# A minibinder for the helix and strand face of a DUF3303 protein

A tryptophan on one of the target's helices is the landmark of this site, which also takes in neighbouring strands and several acidic side chains. The target is a DUF3303 domain-containing protein from Prochlorococcus, and the binder is a 67-residue helical minibinder. Every structure and outcome here is a prediction, with no affinity measurement behind it.

Target sequence: MLFLISYKFSDANAQEKGAKMLTEWYDKGGPQNRPEGYNVKSWIFLPQHGNGYSVVNTDSLETIWRQWRPWRELMEITIEPCADLDETVALYR

Starting binder: SNQFASDVLDVARFVGSYPGQKGKVAGLEKLIKEIAKKDELSDEDEEKLFKAAKILEKIYKKAKANN

This is the structural model for those sequences.
């Protein structure tokens, strides 16, 4: 199932802390140490707004929730199932 | 309400949008809505949400395979 993960930092202090957490995660090989079956299609951040998006294909909402749980102190997170174009066409046939 | 229950509810609604699936998800949707009313998520409620999400994923895979 494809998921849109939307996140927004609570404030500038939360964003600064989050940037440190992200850098540490990245430097420790975070992208290479993702759970099996957790396929990130895109991950973008809008530093001018303090928000971002990740599109993930996975069979486990639990895996998404656990991956993002440590960040919930710093940001609001919404996890939404979605369909790409091919699946949208198939849905409405 | 708690955000995780709302996220699982959104999965139920997404799966229920597939042809013939609305009836199959209705019982889970009711369960998830009751959990979503709570301000805090107990470990038991969290486990119920994870189980519900796994069932919804299975319903989704079958619905997708039949299209």
């Amino acid at each position: 199932m494809l998921f849109l993960i939307s996140y927004k930092f609570s404030d500038a202090n939360a964003q600064e802390k989050g940037a440190k957490m992200l850098t540490e995660w990245y430097d420790k090989g975070g992208p290479q140490n993702r759970p099996e079956g957790y396929n990130v299609k895109s991950w973008i951040f809008l530093p001018q707004h303090g928000n971002g998006y990740s599109v993930v294909n996975t069979d486990s909402l639990e895996t998404i929730w656990r991956q993002w749980r440590p960040w919930r102190e710093l940001m609001e997170i919404t996890i939404e199932p979605c369909a790409d174009l091919d699946e949208t066409v198939a849905l409405y046939r | 309400s708690n955000q995780f229950a709302s996220d699982v509810l959104d999965v139920a609604r997404f799966v229920g949008s597939y042809p013939g699936q609305k009836g199959k998800v209705a019982g889970l949707e009711k369960l998830i809505k009751e959990i979503a009313k709570k301000d805090e998520l107990s470990d038991e409620d969290e486990e119920k949400l994870f189980k519900a999400a796994k069932i919804l994923e299975k319903i989704y895979k079958k619905a997708k395979a039949n299209n």

The tryptophan is target W65, which lies near L61. Binder helix 1 runs from this pair past target I79, P81 and M1, while helix 3 reaches target D59, E62, R69 and E87. Each mutant is made from the running best and compared with it, and edits always name binder residues.

## The loops and the strand edge

The Y18L+G27P substitutions reduce predicted affinity for the target. Binder Y18, in a loop, hydrogen-bonds to target E87 and rests against E87 and L91. Leucine has no hydroxyl and keeps only the L91 contact. That loss may matter, but so may a proline in helix 2, away from the target.

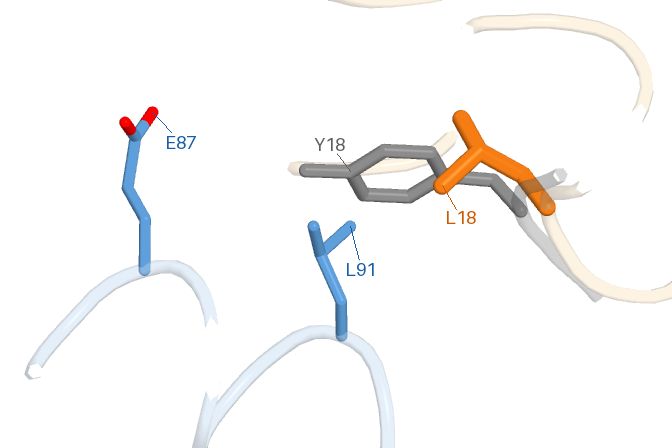
Y18L beside target E87 and L91, with the old side chain gray, the new one orange and target residues blue. These views use one predicted model apiece and draw its polar contacts as dashes; the text counts only contacts that most of the models share.

With K38D in place, the binder is predicted to outperform the running best, and the edit is kept. Neither lysine nor aspartate at this loop position touches the target consistently, so contacts do not explain the gain.

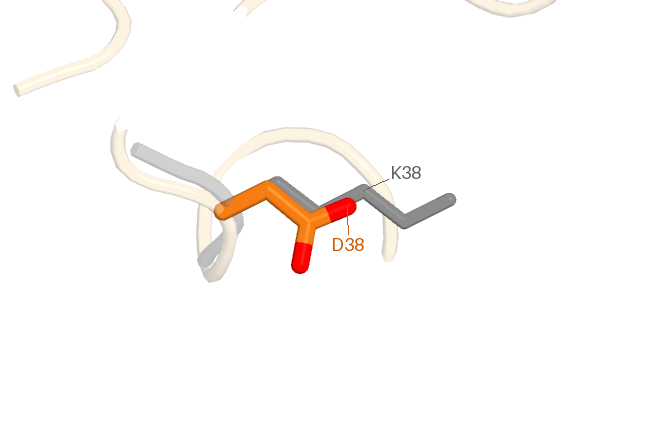
K38D, with no target residue near enough to draw.

For modelled binding, D10N+V15I is harmful. In helix 1, asparagine removes a negative charge near target E80, but only grazes P81, where aspartate was packed. The larger isoleucine settles against target M1, while binder K64 loses a salt bridge to target E87. Easing a repulsion evidently does not guarantee a gain.

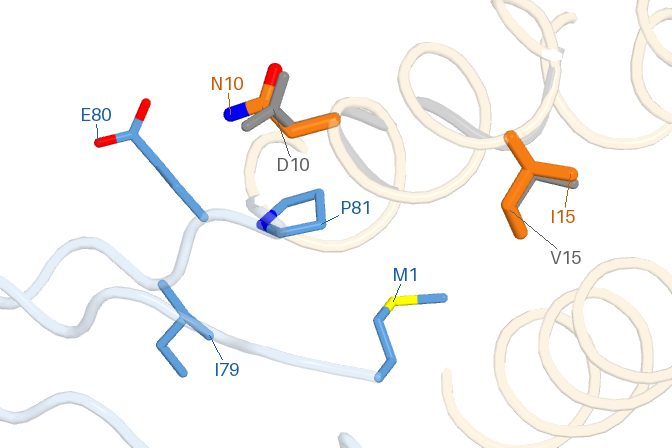
D10N+V15I with target M1, I79, E80 and P81.

## The hydrophobic middle and its charged border

Relative to the running best, V8L+Y60R greatly weakens the predicted association. Leucine in helix 1 touches target L61, as valine did. In helix 3, arginine stays on target M1 and replaces tyrosine's packing and hydrogen bond at E87 with a salt bridge. Binder K64 loses its own bridge to E87, and binder D7 its hydrogen bond to the target I79 backbone. The new charge pair may simply displace an old one, though either edit could be responsible.

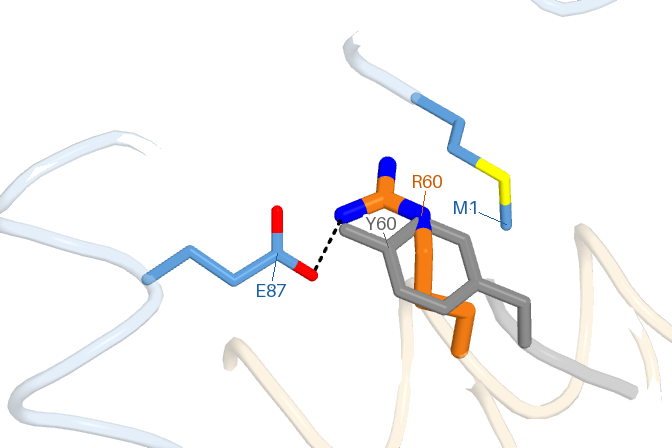
Y60R with target M1 and E87.

Carrying L41I+A53P, the binder forms a far weaker modelled interaction than the running best. Loop residue 41 loses its faint touch on target W65, and position 53 comes off target L61. Proline lacks a backbone NH and plausibly distorts helix 3, although it is not tested alone. Binder E46 also loses its salt bridge to target R69, and binder D7 shifts from target I79 to L61 and W65.

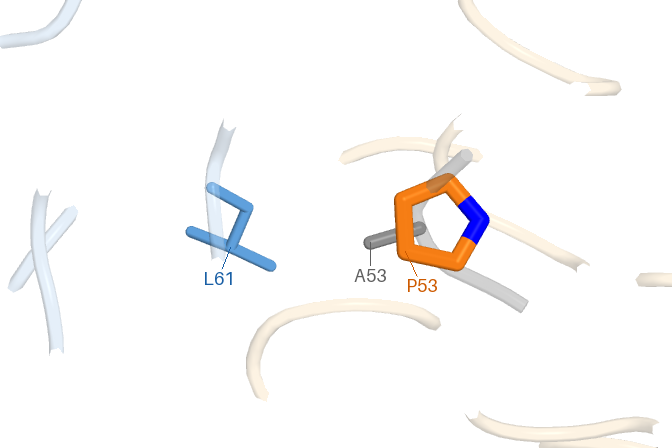
A53P beside target L61.

With F14L, the predicted association seems to deteriorate sharply. The phenylalanine in helix 1 covers target M1, P81, C82 and A83, whereas the leucine mutant has no reliable bound arrangement. This single edit suggests that the patch needs a broad ring, and that hydrophobicity alone is insufficient.

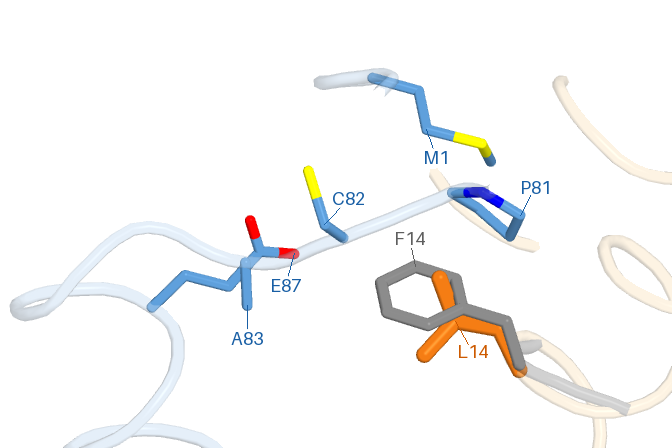
F14L with target M1, P81, C82, A83 and E87.

The S6K+F50L substitutions enhance predicted affinity, and both are carried forward. Position 6 in helix 1 has no lasting target contact before or after. In helix 3, F50 lies on target E62, W65 and R66, while leucine touches only E62. Binder D7 gains target T78 and binder E57 gains target S60, though other contacts lapse. A smaller side chain may let the helices settle differently, but the edits cannot be credited separately.

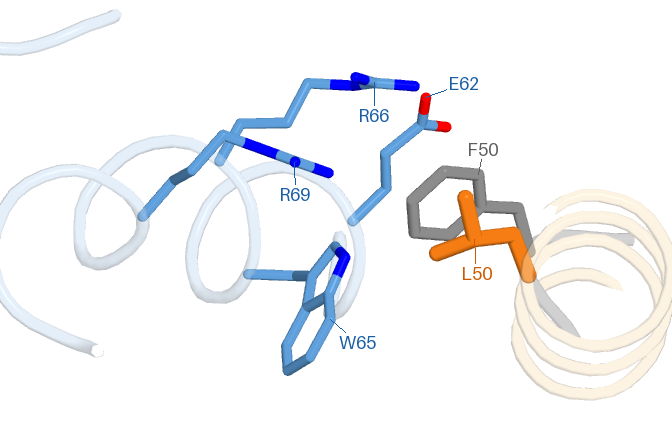
F50L with target E62, W65, R66 and R69.

With L50R in place, the binder is predicted to fall far short of the running best. Arginine keeps leucine's contact with target E62 and adds a salt bridge. However, binder D7 leaves target T78 and I79, backbone hydrogen bond included, for L61 and W65. A long, charged residue here may shift the binder at a cost the bridge cannot repay.

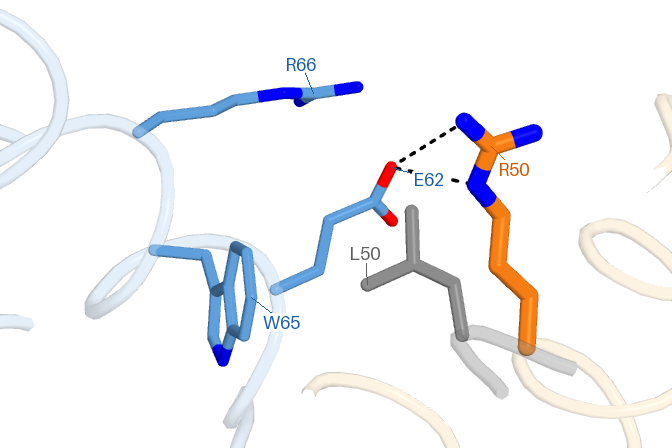
L50R with target E62, W65 and R66.

## Helix 1 along the strands

For predicted binding, D7I+V11L is detrimental. Isoleucine contacts target L61, W65 and I79, but cannot make aspartate's hydrogen bond to the I79 backbone. Leucine keeps valine's contacts with target M1 and P81, yet binder F4, D10 and F14 each lose some packing. Both the missing bond and the added bulk are plausible causes.

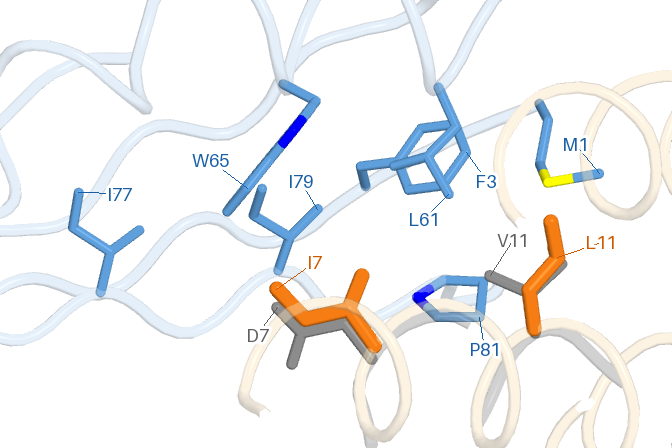
D7I+V11L with target M1, F3, L61, W65, I77, I79 and P81.

Relative to the running best, F14L+Y60R weakens the modelled association severely. Leucine retains target P81 but gives up M1 and C82. Arginine bridges to target E87, where tyrosine hydrogen-bonded, and bonds to the backbones of target L2 and C82, while binder K64 again loses its bridge. These polar additions do not rescue a binder lacking the F14 ring.

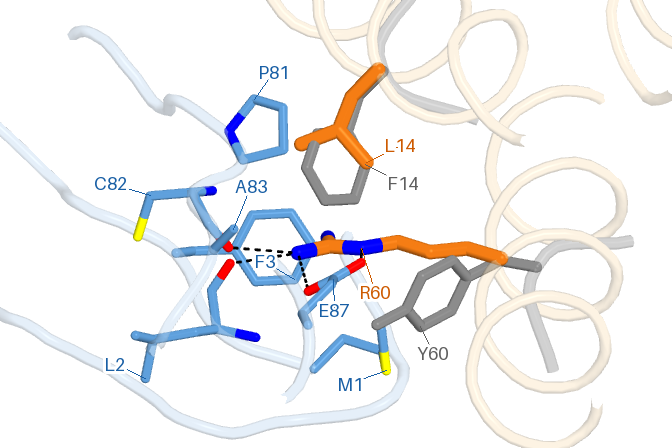
F14L+Y60R with target M1, L2, F3, P81, C82, A83 and E87.

Carrying V11E+F14M, the binder has a much weaker predicted interaction than the running best. Methionine, like leucine, reaches only target P81. Glutamate trades valine's P81 contact for target L61 and stays on M1, placing a charge among nonpolar side chains. Either change could be costly.

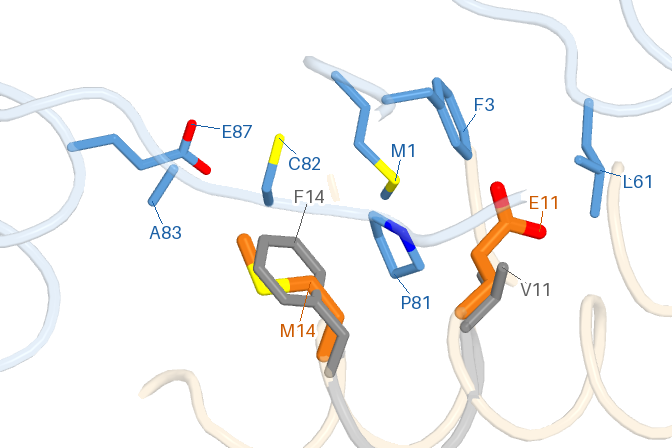
V11E+F14M with target M1, F3, L61, P81, C82, A83 and E87.

## The ends of the site

With E57R, the modelled association seems to deteriorate greatly. In helix 3, glutamate rests on target S60 and hydrogen-bonds to the backbone of target L61. Arginine moves to target D59, bonding to its backbone, and the bridge from binder K64 to target E87 disappears. Although nearby D59 makes a positive charge look attractive, the site appears to prefer an acceptor for the L61 backbone NH.

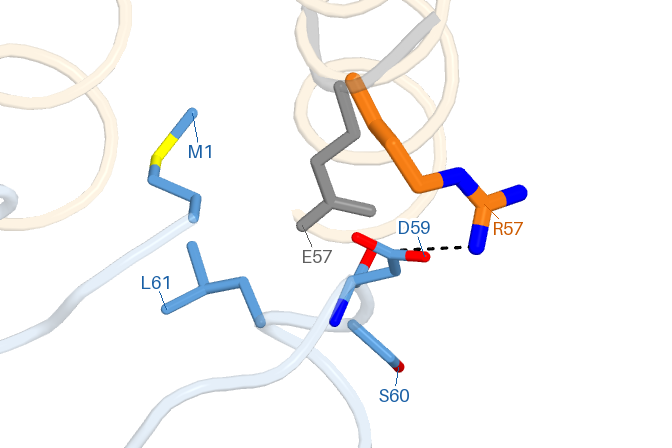
E57R with target M1, D59, S60 and L61.

The S17L substitution enhances predicted affinity and joins the running best. Serine and leucine both merely brush target L91 from the end of helix 1. Leucine's greater helix propensity might help, but the contacts offer no explanation.

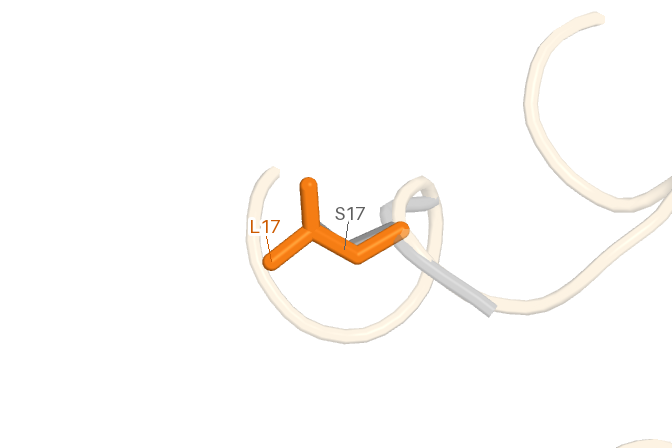
S17L, with no target residue close enough to show.

With F4Y+E57I in place, the binder is predicted to underperform the running best. In helix 1, tyrosine keeps phenylalanine's contact with target W65 but loses L61. Isoleucine lies on target M1 and D59 and cannot make glutamate's backbone hydrogen bond. Binder D7 also swaps its bond to target I79 for one to W65, so the cause is hard to assign.

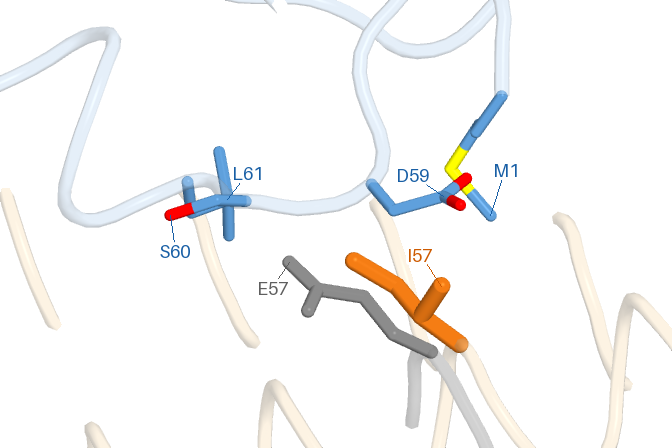
E57I with target M1, D59, S60 and L61.

For modelled binding, Q3E+K61R is very harmful, and no dependable placement emerges. Binder Q3 in helix 1 only skims target I77 and T78, while binder K61 in helix 3 forms a salt bridge with target D59. Arginine preserves that positive charge and glutamate adds a negative one, but the earlier contacts do not reveal which edit matters.

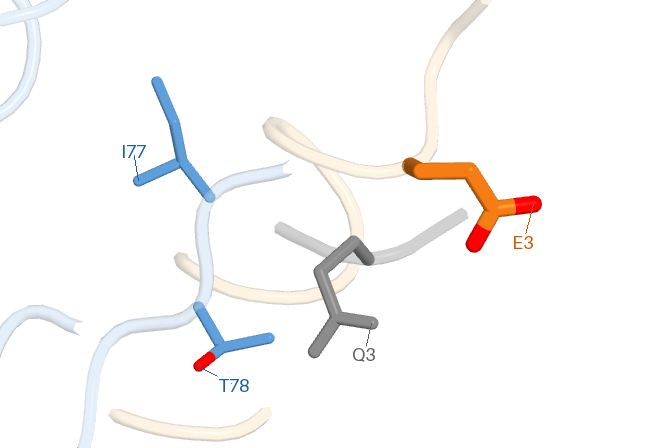
Q3E beside target I77 and T78.

Relative to the running best, V8I+K64Y weakens the predicted association. Both new side chains turn marginal contacts into packing, isoleucine on target L61 and tyrosine, from helix 3, on target E87. Crowding or the loss of a positive charge near E87 might outweigh the extra contact.

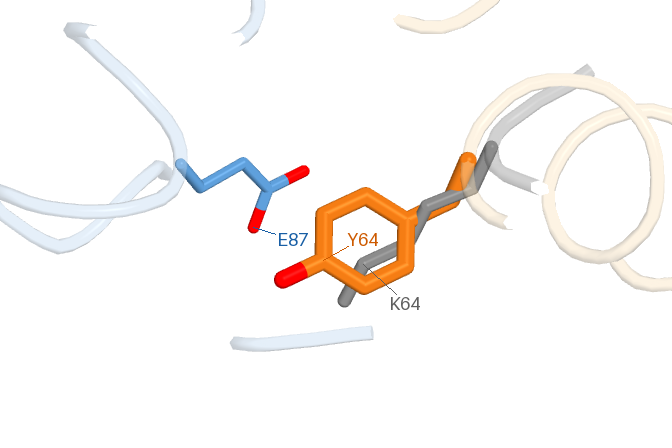
K64Y beside target E87.

Carrying F4Q, the binder forms a weaker computed interaction than the running best. Glutamine touches target W65 but loses L61, and binder D7 again moves its hydrogen bond from target I79 to W65. Tyrosine showed the same pattern, suggesting that a wholly nonpolar ring here helps position helix 1.

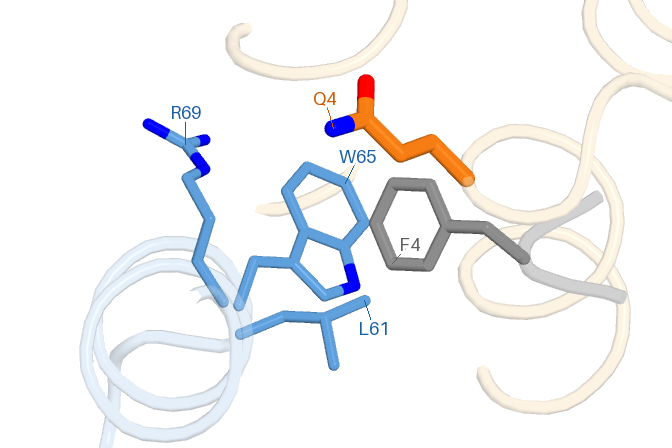
F4Q with target L61, W65 and R69.

## The whole interface

The best design carries S6K+S17L+K38D+F50L. It is predicted to bind far better than the start, with a confidently modelled interface.

Final binder: SNQFAKDVLDVARFVGLYPGQKGKVAGLEKLIKEIAKDDELSDEDEEKLLKAAKILEKIYKKAKANN

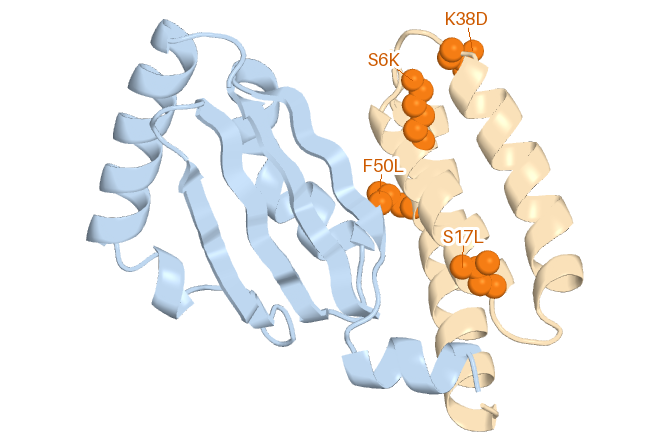
The final complex, with the target pale blue, the binder pale orange and the side chains that differ from the start as orange spheres.

The predictions favor phenylalanine at binder position 14, over target P81, C82 and A83, and at position 4, across target L61 and W65. They also favor hydrogen bonds to the target backbone, from binder E57 to L61 and, less directly tested, from binder D7 to I79. Leucine suits binder position 50, beside target E62.

Evidence from paired edits more tentatively supports small nonpolar residues at binder positions 8, 11 and 53, and tyrosines at 18 and 60 facing target E87. At the rim, the final model pairs binder E46, K54 and K61 with target R69, E62 and D59, respectively.

The predictions argue against replacing the F14 ring, adding polarity at position 4, placing arginine at 50 or 57 merely because an acid is nearby, and probably introducing proline into the helices. Positions with little or no target contact, such as 17 and 38, can still improve predicted binding.